The starting design is a 73-residue minibinder that lays its second and third helices against a mostly helical face of its target, an Hpt domain-containing protein from an unclassified Asticcacaulis.

Target sequence: MEAQLLDPHAVDEARALFKHKFPTMAGYYFEDSEGYIANIRDAVAARDVSQIVTPAHTLKSSSRQMGAALVSGLAKDIEATARAQVEAGTADMNDFTTMLSRLEQAFSDTRNAYPDA

Starting design: PSRAERGARPLLRVIRRAGNGDLYELFEDVHRVMEEAMREAAESDDGDEEEVSDLDTAFLSRISWFFRDFQSQ

Predicted complex (target, then binder):
Amino acid sequence: MEAQLLDPHAVDEARALFKHKFPTMAGYYFEDSEGYIANIRDAVAARDVSQIVTPAHTLKSSSRQMGAALVSGLAKDIEATARAQVEAGTADMNDFTTMLSRLEQAFSDTRNAYPDA
Amino acid sequence: PSRAERGARPLLRVIRRAGNGDLYELFEDVHRVMEEAMREAAESDDGDEEEVSDLDTAFLSRISWFFRDFQSQ
């Protein structure tokens, strides 16, 4: 069973919380998330697993709040993989290739489907 | 206090001094919700330090978004 693209309950909670500012906050979320994904992409390209952890952690957390459930789940998987490699002292970028590709697609799909205020 | 709490207090004060009561009330509500969530996560018997870290990080993101909105005013 594929994870949902959006968690409608979480989207509704974010809308209720931010009220009239919801479109503004969603805009900032997408701007920031684009940057976190770029940071992950750059870290994979540089084969620097330790640089994956923080942007993946931040993306996971903010995406969950905004109801971007698929992005959040993929970021969680990337974060967990990166932390395990840091702990093991390894850096195997093969573990990230599919997850990163899915993350890029999920983010694009989320931006296209995300409700306007 | 958490990083999110340390970031939230100065912003609340700045928004209040600027006289933007609408933004202040909204941010105060967001702060209260997150403060409660962080407290509940920290008191959990399952000892989920990751959940506390996730909430702190998410709250910092919210603070940064409010700060940007405040600056755009």

Binder helix 2 runs along target residues Leu17 to Lys21. Helix 3 stretches from target His57 and Lys60, past a nonpolar patch around Phe18 and Met25, to the acidic Glu31 and Asp32. Nothing here is measured: the structures are predicted, and each effect comes from comparing computed assessments of their interfaces.

## Val33 to Trp

Replacing Val33 with Trp in binder helix 2 is predicted to be harmful. Valine rests against target Leu17, and tryptophan does the same without finding another partner. The extra bulk seems to buy nothing and may be awkward to accommodate, so the starting design remains the current lead.

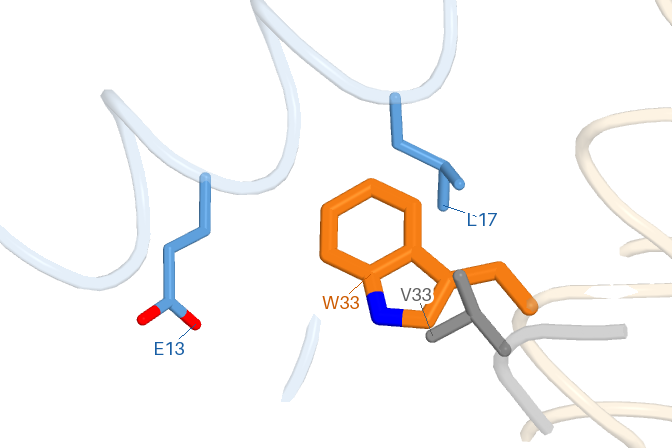
Binder Val33 to Trp beside target Glu13 and Leu17, with the old side chain gray, the new one orange and target residues blue. Here and below, any dashes link polar atoms that lie close in one sampled model; some don't hold up in repeat predictions, and the text doesn't count them.

## Arg68 to Glu

Changing Arg68 to Glu in binder helix 3 is expected to reduce affinity sharply. The arginine lies against target Tyr28 and forms salt bridges with Glu31 and Asp32. The mutant cannot be placed reliably on the target, plausibly because those attractions give way to repulsion between carboxylates.

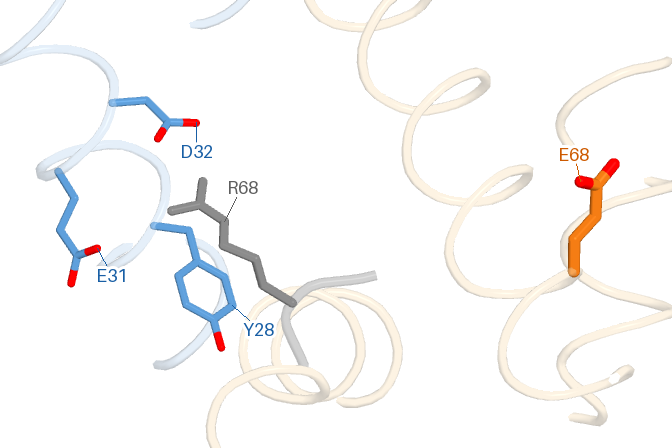
Binder Arg68 to Glu, laid onto the earlier design's pose, with target Tyr28, Glu31 and Asp32.

## Ser53 to Asp

Ser53 to Asp, in binder helix 3, is predicted to be helpful. Serine only grazes target His57, whereas aspartate hydrogen-bonds to it, as suits a carboxylate facing an imidazole. Next door, binder Asp54 gains a hydrogen bond to target Ser61, although binder Arg62 stops packing against Gln65. The added polar contacts probably outweigh that loss, and this mutant becomes the current lead.

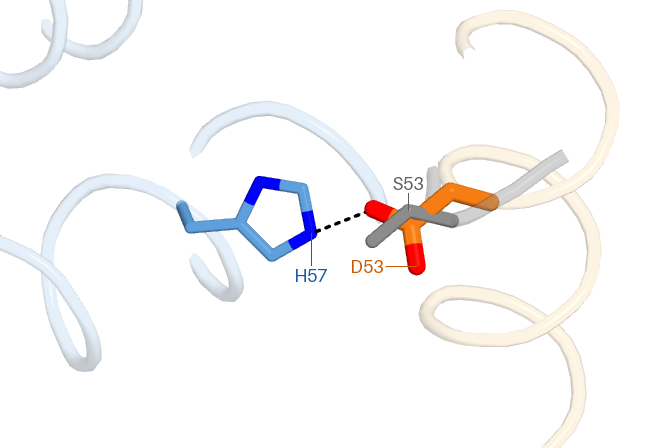
Binder Ser53 to Asp with target His57.

## Val30 to Arg

Arg in place of Val30, in binder helix 2, is predicted to be very harmful. In the current lead, the valine nestles against target Leu17 and Phe18. With arginine no dependable binding mode emerges, suggesting that this nonpolar spot cannot house a long, charged side chain.

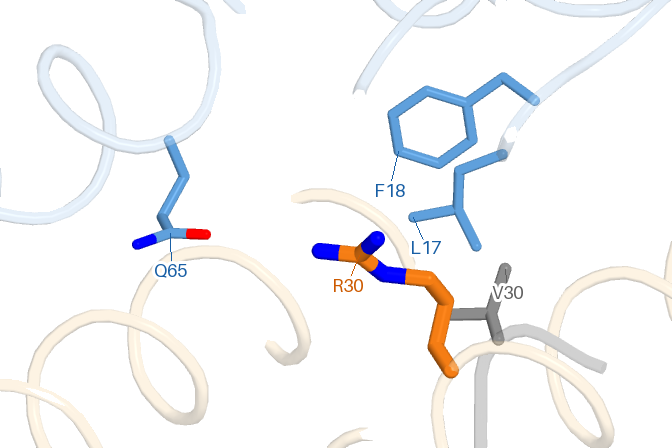
Binder Val30 to Arg, laid onto the earlier design's pose, with target Leu17, Phe18 and Gln65.

## Leu26 to Gln

A large drop in affinity is expected when Leu26 of binder helix 2 becomes Gln. Leucine packs against target Phe18, Lys19 and Lys21, and the mutant's placement is uncertain. An aromatic ring and the hydrocarbon stems of lysines would suit leucine better than a polar amide.

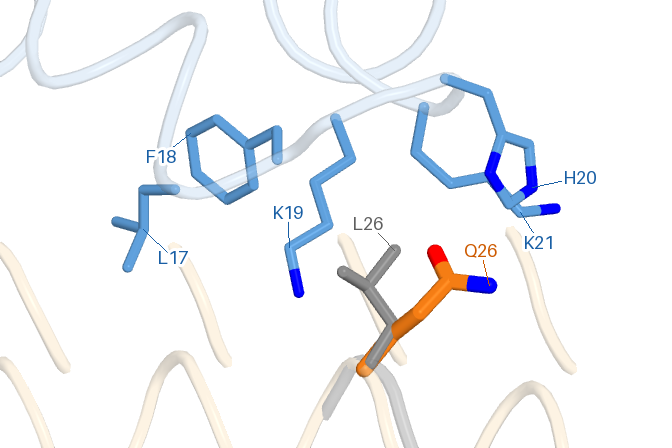
Binder Leu26 to Gln with target residues Leu17 through Lys21.

## Leu26 to Pro

Leu26 to Pro is also predicted to be very harmful, and again leaves the binder without a convincing position. Proline is nonpolar but probably cannot reproduce leucine's reach across target Phe18, Lys19 and Lys21. Having no backbone NH, it may distort helix 2 as well.

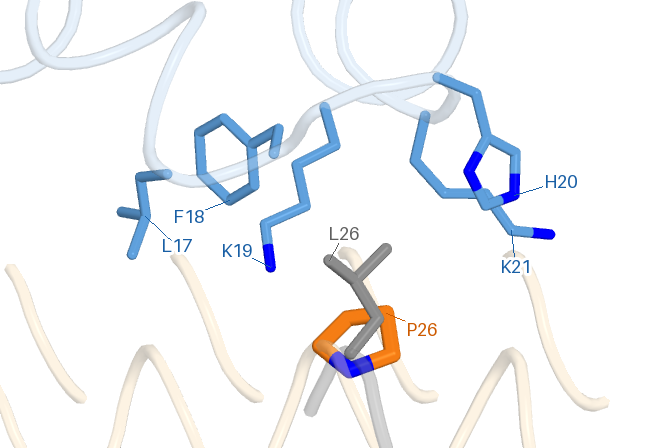
Binder Leu26 to Pro with target residues Leu17 through Lys21.

## Ala37 to Arg

Replacing Ala37 with Arg in binder helix 2 is expected to enhance affinity. Alanine makes no consistent contact, but arginine reaches far enough to form a salt bridge with target Glu13 and a hydrogen bond to Gln65. Binder Arg62, meanwhile, shifts its hydrogen bond to the backbone of Gln65. Recruiting an acidic neighbor is a plausible source of the gain, and the current lead now carries Asp53 and Arg37.

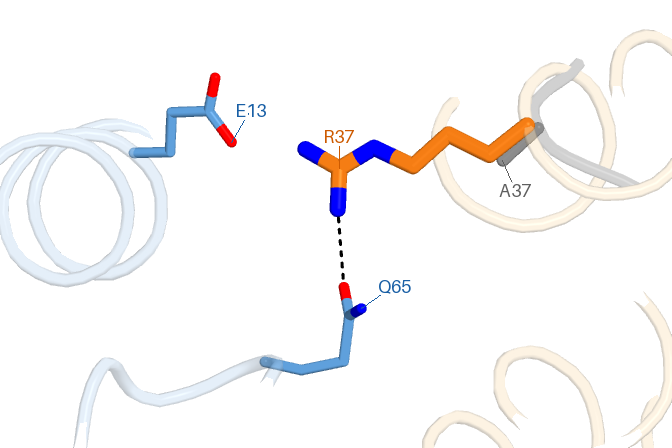
Binder Ala37 to Arg with target Glu13 and Gln65.

## Phe59 to Leu

Phe59 to Leu, in binder helix 3, is predicted to do considerable harm. Neither side chain steadily touches the target, yet binder Arg37 loses its salt bridge to Glu13, and binder Ala58 its packing on Ser61. The effect looks indirect: the phenylalanine may help hold the binder's helices in register.

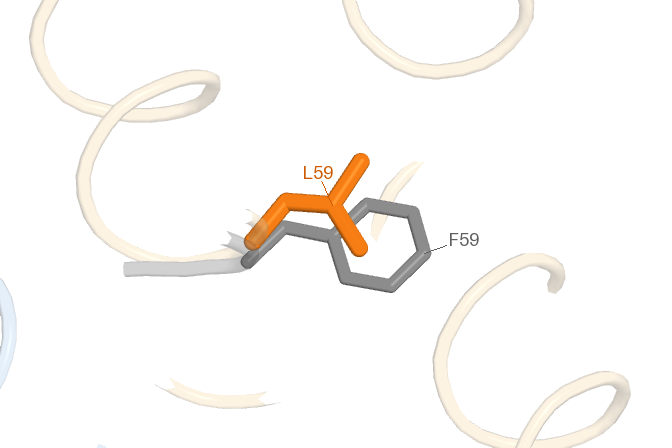
Binder Phe59 to Leu, with no target residue close enough to be drawn.

## Leu26 to Met

Met at binder Leu26 is expected to reduce affinity greatly. It keeps the packing against target Phe18 and Lys21 but loses Lys19. Taken with glutamine and proline, this suggests that the site depends on leucine's branched shape as well as its hydrophobicity.

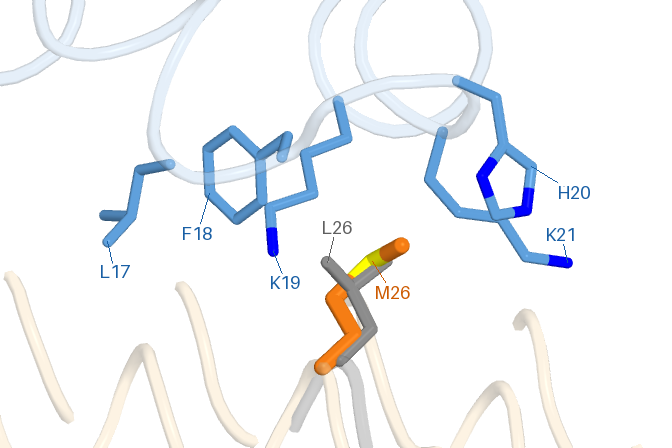
Binder Leu26 to Met with target residues Leu17 through Lys21.

## Phe66 to His

Exchanging Phe66 for His in binder helix 3 is predicted to be very harmful. Phenylalanine sits against target Phe18 and Met25, while the mutant yields no trustworthy complex. Histidine is aromatic too, but its smaller, polar ring is probably a poor match for this greasy surface.

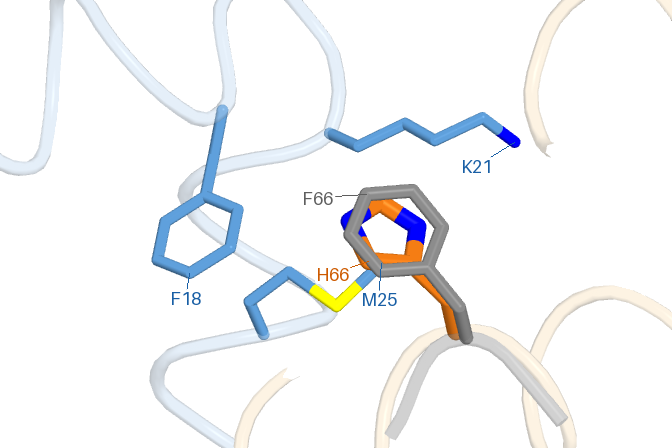
Binder Phe66 to His with target Phe18, Lys21 and Met25.

## Arg68 to Leu

With binder Arg68 changed to Leu, affinity is expected to fall steeply. Leucine might in principle pack on target Tyr28, but it cannot form arginine's salt bridges with Glu31 and Asp32, and no reliable placement is found. Since a neutral replacement also fares badly, losing the positive charge seems damaging even without added repulsion.

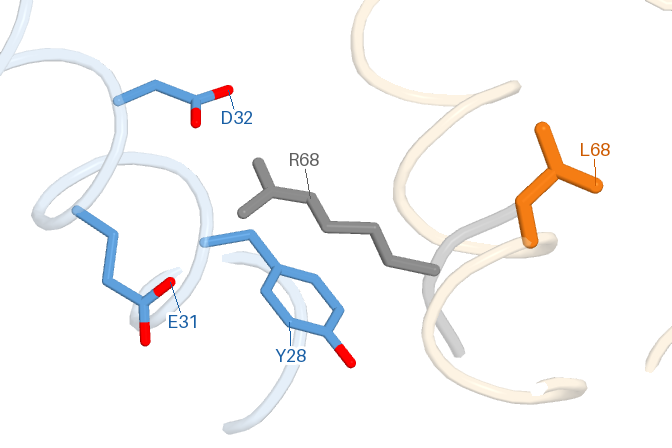
Binder Arg68 to Leu, laid onto the earlier design's pose, with target Tyr28, Glu31 and Asp32.

## Arg68 to Glu on the current lead

Arg68 to Glu, now alongside Asp53 and Arg37, is once more predicted to be very harmful. The binder's position is again unresolved. Gains elsewhere apparently cannot make up for losing the arginine's hold on target Tyr28, Glu31 and Asp32.

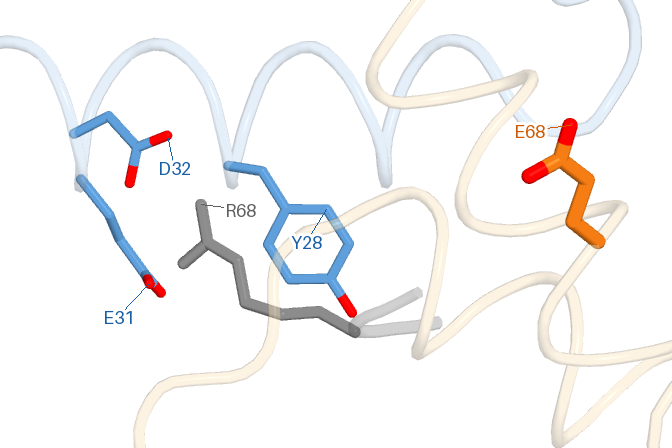
Binder Arg68 to Glu, laid onto the earlier design's pose, beside target Tyr28, Glu31 and Asp32.

## Arg9 to Glu

Arg9 to Glu, in binder helix 1, is expected to reduce affinity substantially. Neither residue has a steady target partner, so the contacts do not explain the result. The charge reversal might disturb the binder's own fold or its overall electrostatics.

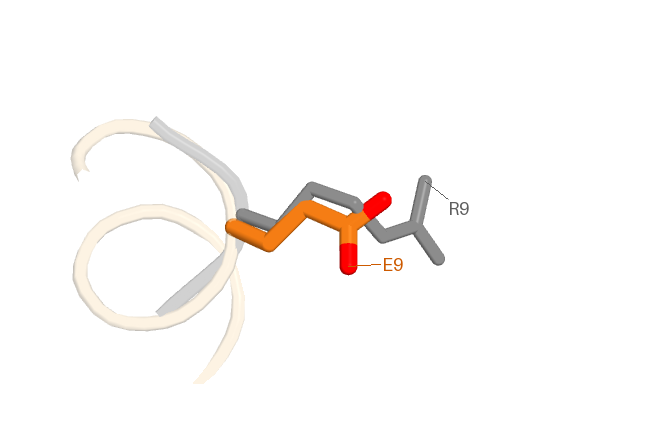
Binder Arg9 to Glu, with no target residue near enough to be shown.

## Asp69 to Asn

Replacing Asp69 with Asn in binder helix 3 is predicted to be very harmful. Aspartate both packs against target Lys21 and forms a salt bridge with it, whereas the mutant cannot be positioned with confidence. Asparagine has nearly the same shape, which points to the negative charge as the important feature.

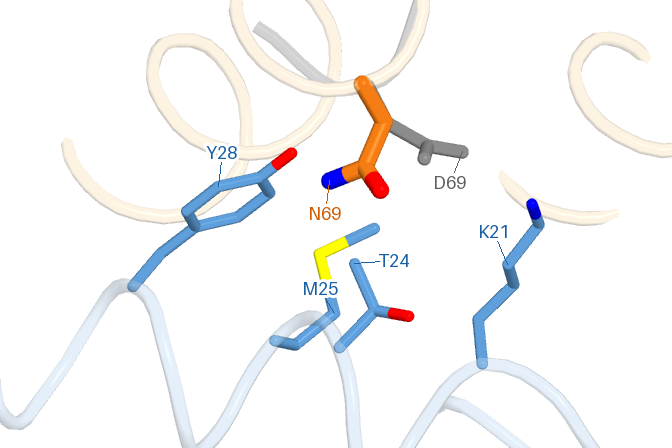
Binder Asp69 to Asn, laid onto the earlier design's pose, with target Lys21, Thr24, Met25 and Tyr28.

## Ala58 to Gln

A marked loss of affinity is expected from Ala58 to Gln in binder helix 3. Both side chains pack on target Ser61 and Gln65, and the mutant even adds contacts nearby, from binder Asp54 to Ser61 and from Arg62 to Gln65. However, binder Arg37 lets go of Glu13 and Gln65, and binder Asp22 loses its hydrogen bond to His20. The larger residue may shift the binder enough to pull helix 2 out of place.

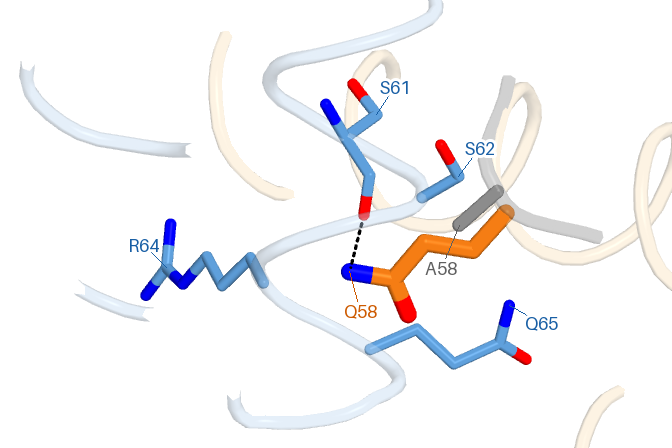
Binder Ala58 to Gln with target Ser61, Ser62, Arg64 and Gln65.

## Glu50 to Ser

Glu50 to Ser, in binder helix 3, is predicted to be harmless, though no improvement. The glutamate forms a salt bridge with target Lys60 in the starting design but only brushes it in the current lead, and serine makes no steady contact. There seems to be little to lose here, and the current lead keeps Glu50.

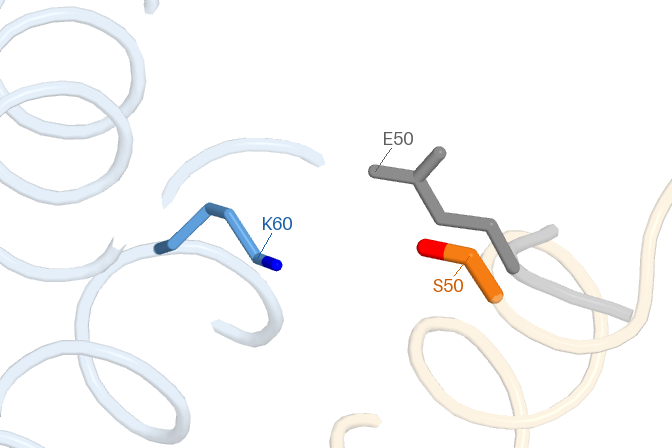
Binder Glu50 to Ser with target Lys60.

## Leu23 to Ala

Trimming Leu23 to Ala in binder helix 2 is predicted to be very harmful. Leucine makes only glancing contact with target Lys21, and alanine has no steady partner. Nearby, though, binder Asp22 loses its hydrogen bond to His20 and binder Leu26 comes off Phe18 and Lys19, while Asp69 picks up packing on target Thr24 and Tyr28. Leu23 probably helps position the neighbors that do engage the target.

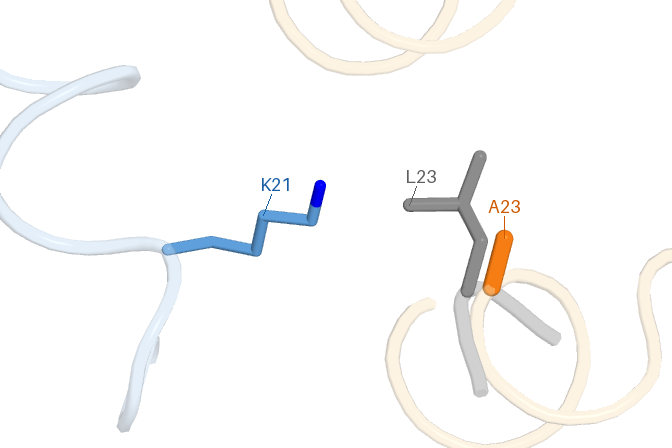
Binder Leu23 to Ala with target Lys21.

## Arg62 to Tyr

Changing Arg62 to Tyr in binder helix 3 is expected to enhance affinity. Arginine packs on target Phe18 and hydrogen-bonds to the backbone of Gln65; tyrosine gives up that bond and covers both Leu17 and Phe18. Binder Arg37 also loses its hydrogen bond to Gln65, and Ala58 its packing on Ser61. An aromatic ring on this nonpolar patch appears to be worth those costs, and the mutant becomes the current lead.

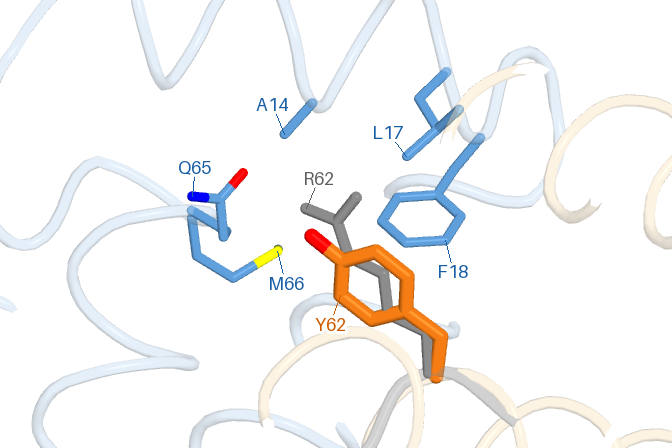
Binder Arg62 to Tyr with target Ala14, Leu17, Phe18, Gln65 and Met66.

## The final design and what the target favors

The best design combines Ser53 to Asp, Ala37 to Arg and Arg62 to Tyr. Its interface is modelled with confidence, and it is predicted to bind far better than the starting design.

Final design: PSRAERGARPLLRVIRRAGNGDLYELFEDVHRVMEERMREAAESDDGDEEEVDDLDTAFLSYISWFFRDFQSQ

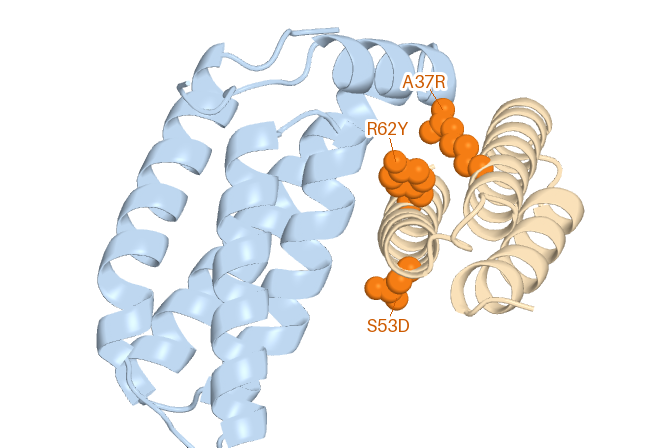
The whole final complex, with the target pale blue, the binder pale orange and side chains that differ from the start as orange spheres.

The predictions favor a well-fitted nonpolar center over target Leu17, Phe18 and Met25. On the binder, that means leucine at 26, compact valines at 30 and 33, and aromatic rings at Tyr62 and Phe66. Binder Trp65 is never replaced, so its importance is untested, but it spans target Phe18, Met25, Tyr28, Tyr29 and Met66 and hydrogen-bonds to Asp32.

Around that center, the predictions favor complementary charges and hydrogen bonds: binder Arg68 facing target Glu31 and Asp32, Asp69 facing Lys21, and Asp53 facing His57. Binder Asp54, also untested, pairs with target Lys60 and Arg64. Arginine at 37 is favored too, although its salt bridge to Glu13 is not among the final model's steady contacts. Binder position 50 tolerates serine, though its glutamate pairs with target Lys76 in the final model.

The changes to avoid, by these predictions, are removing the charges at binder positions 68 and 69, making 26, 30 or 66 more polar, and adding bulk at 33 or 58. Binder Arg9, Leu23 and Phe59 are also best retained, even though they have little or no contact with the target.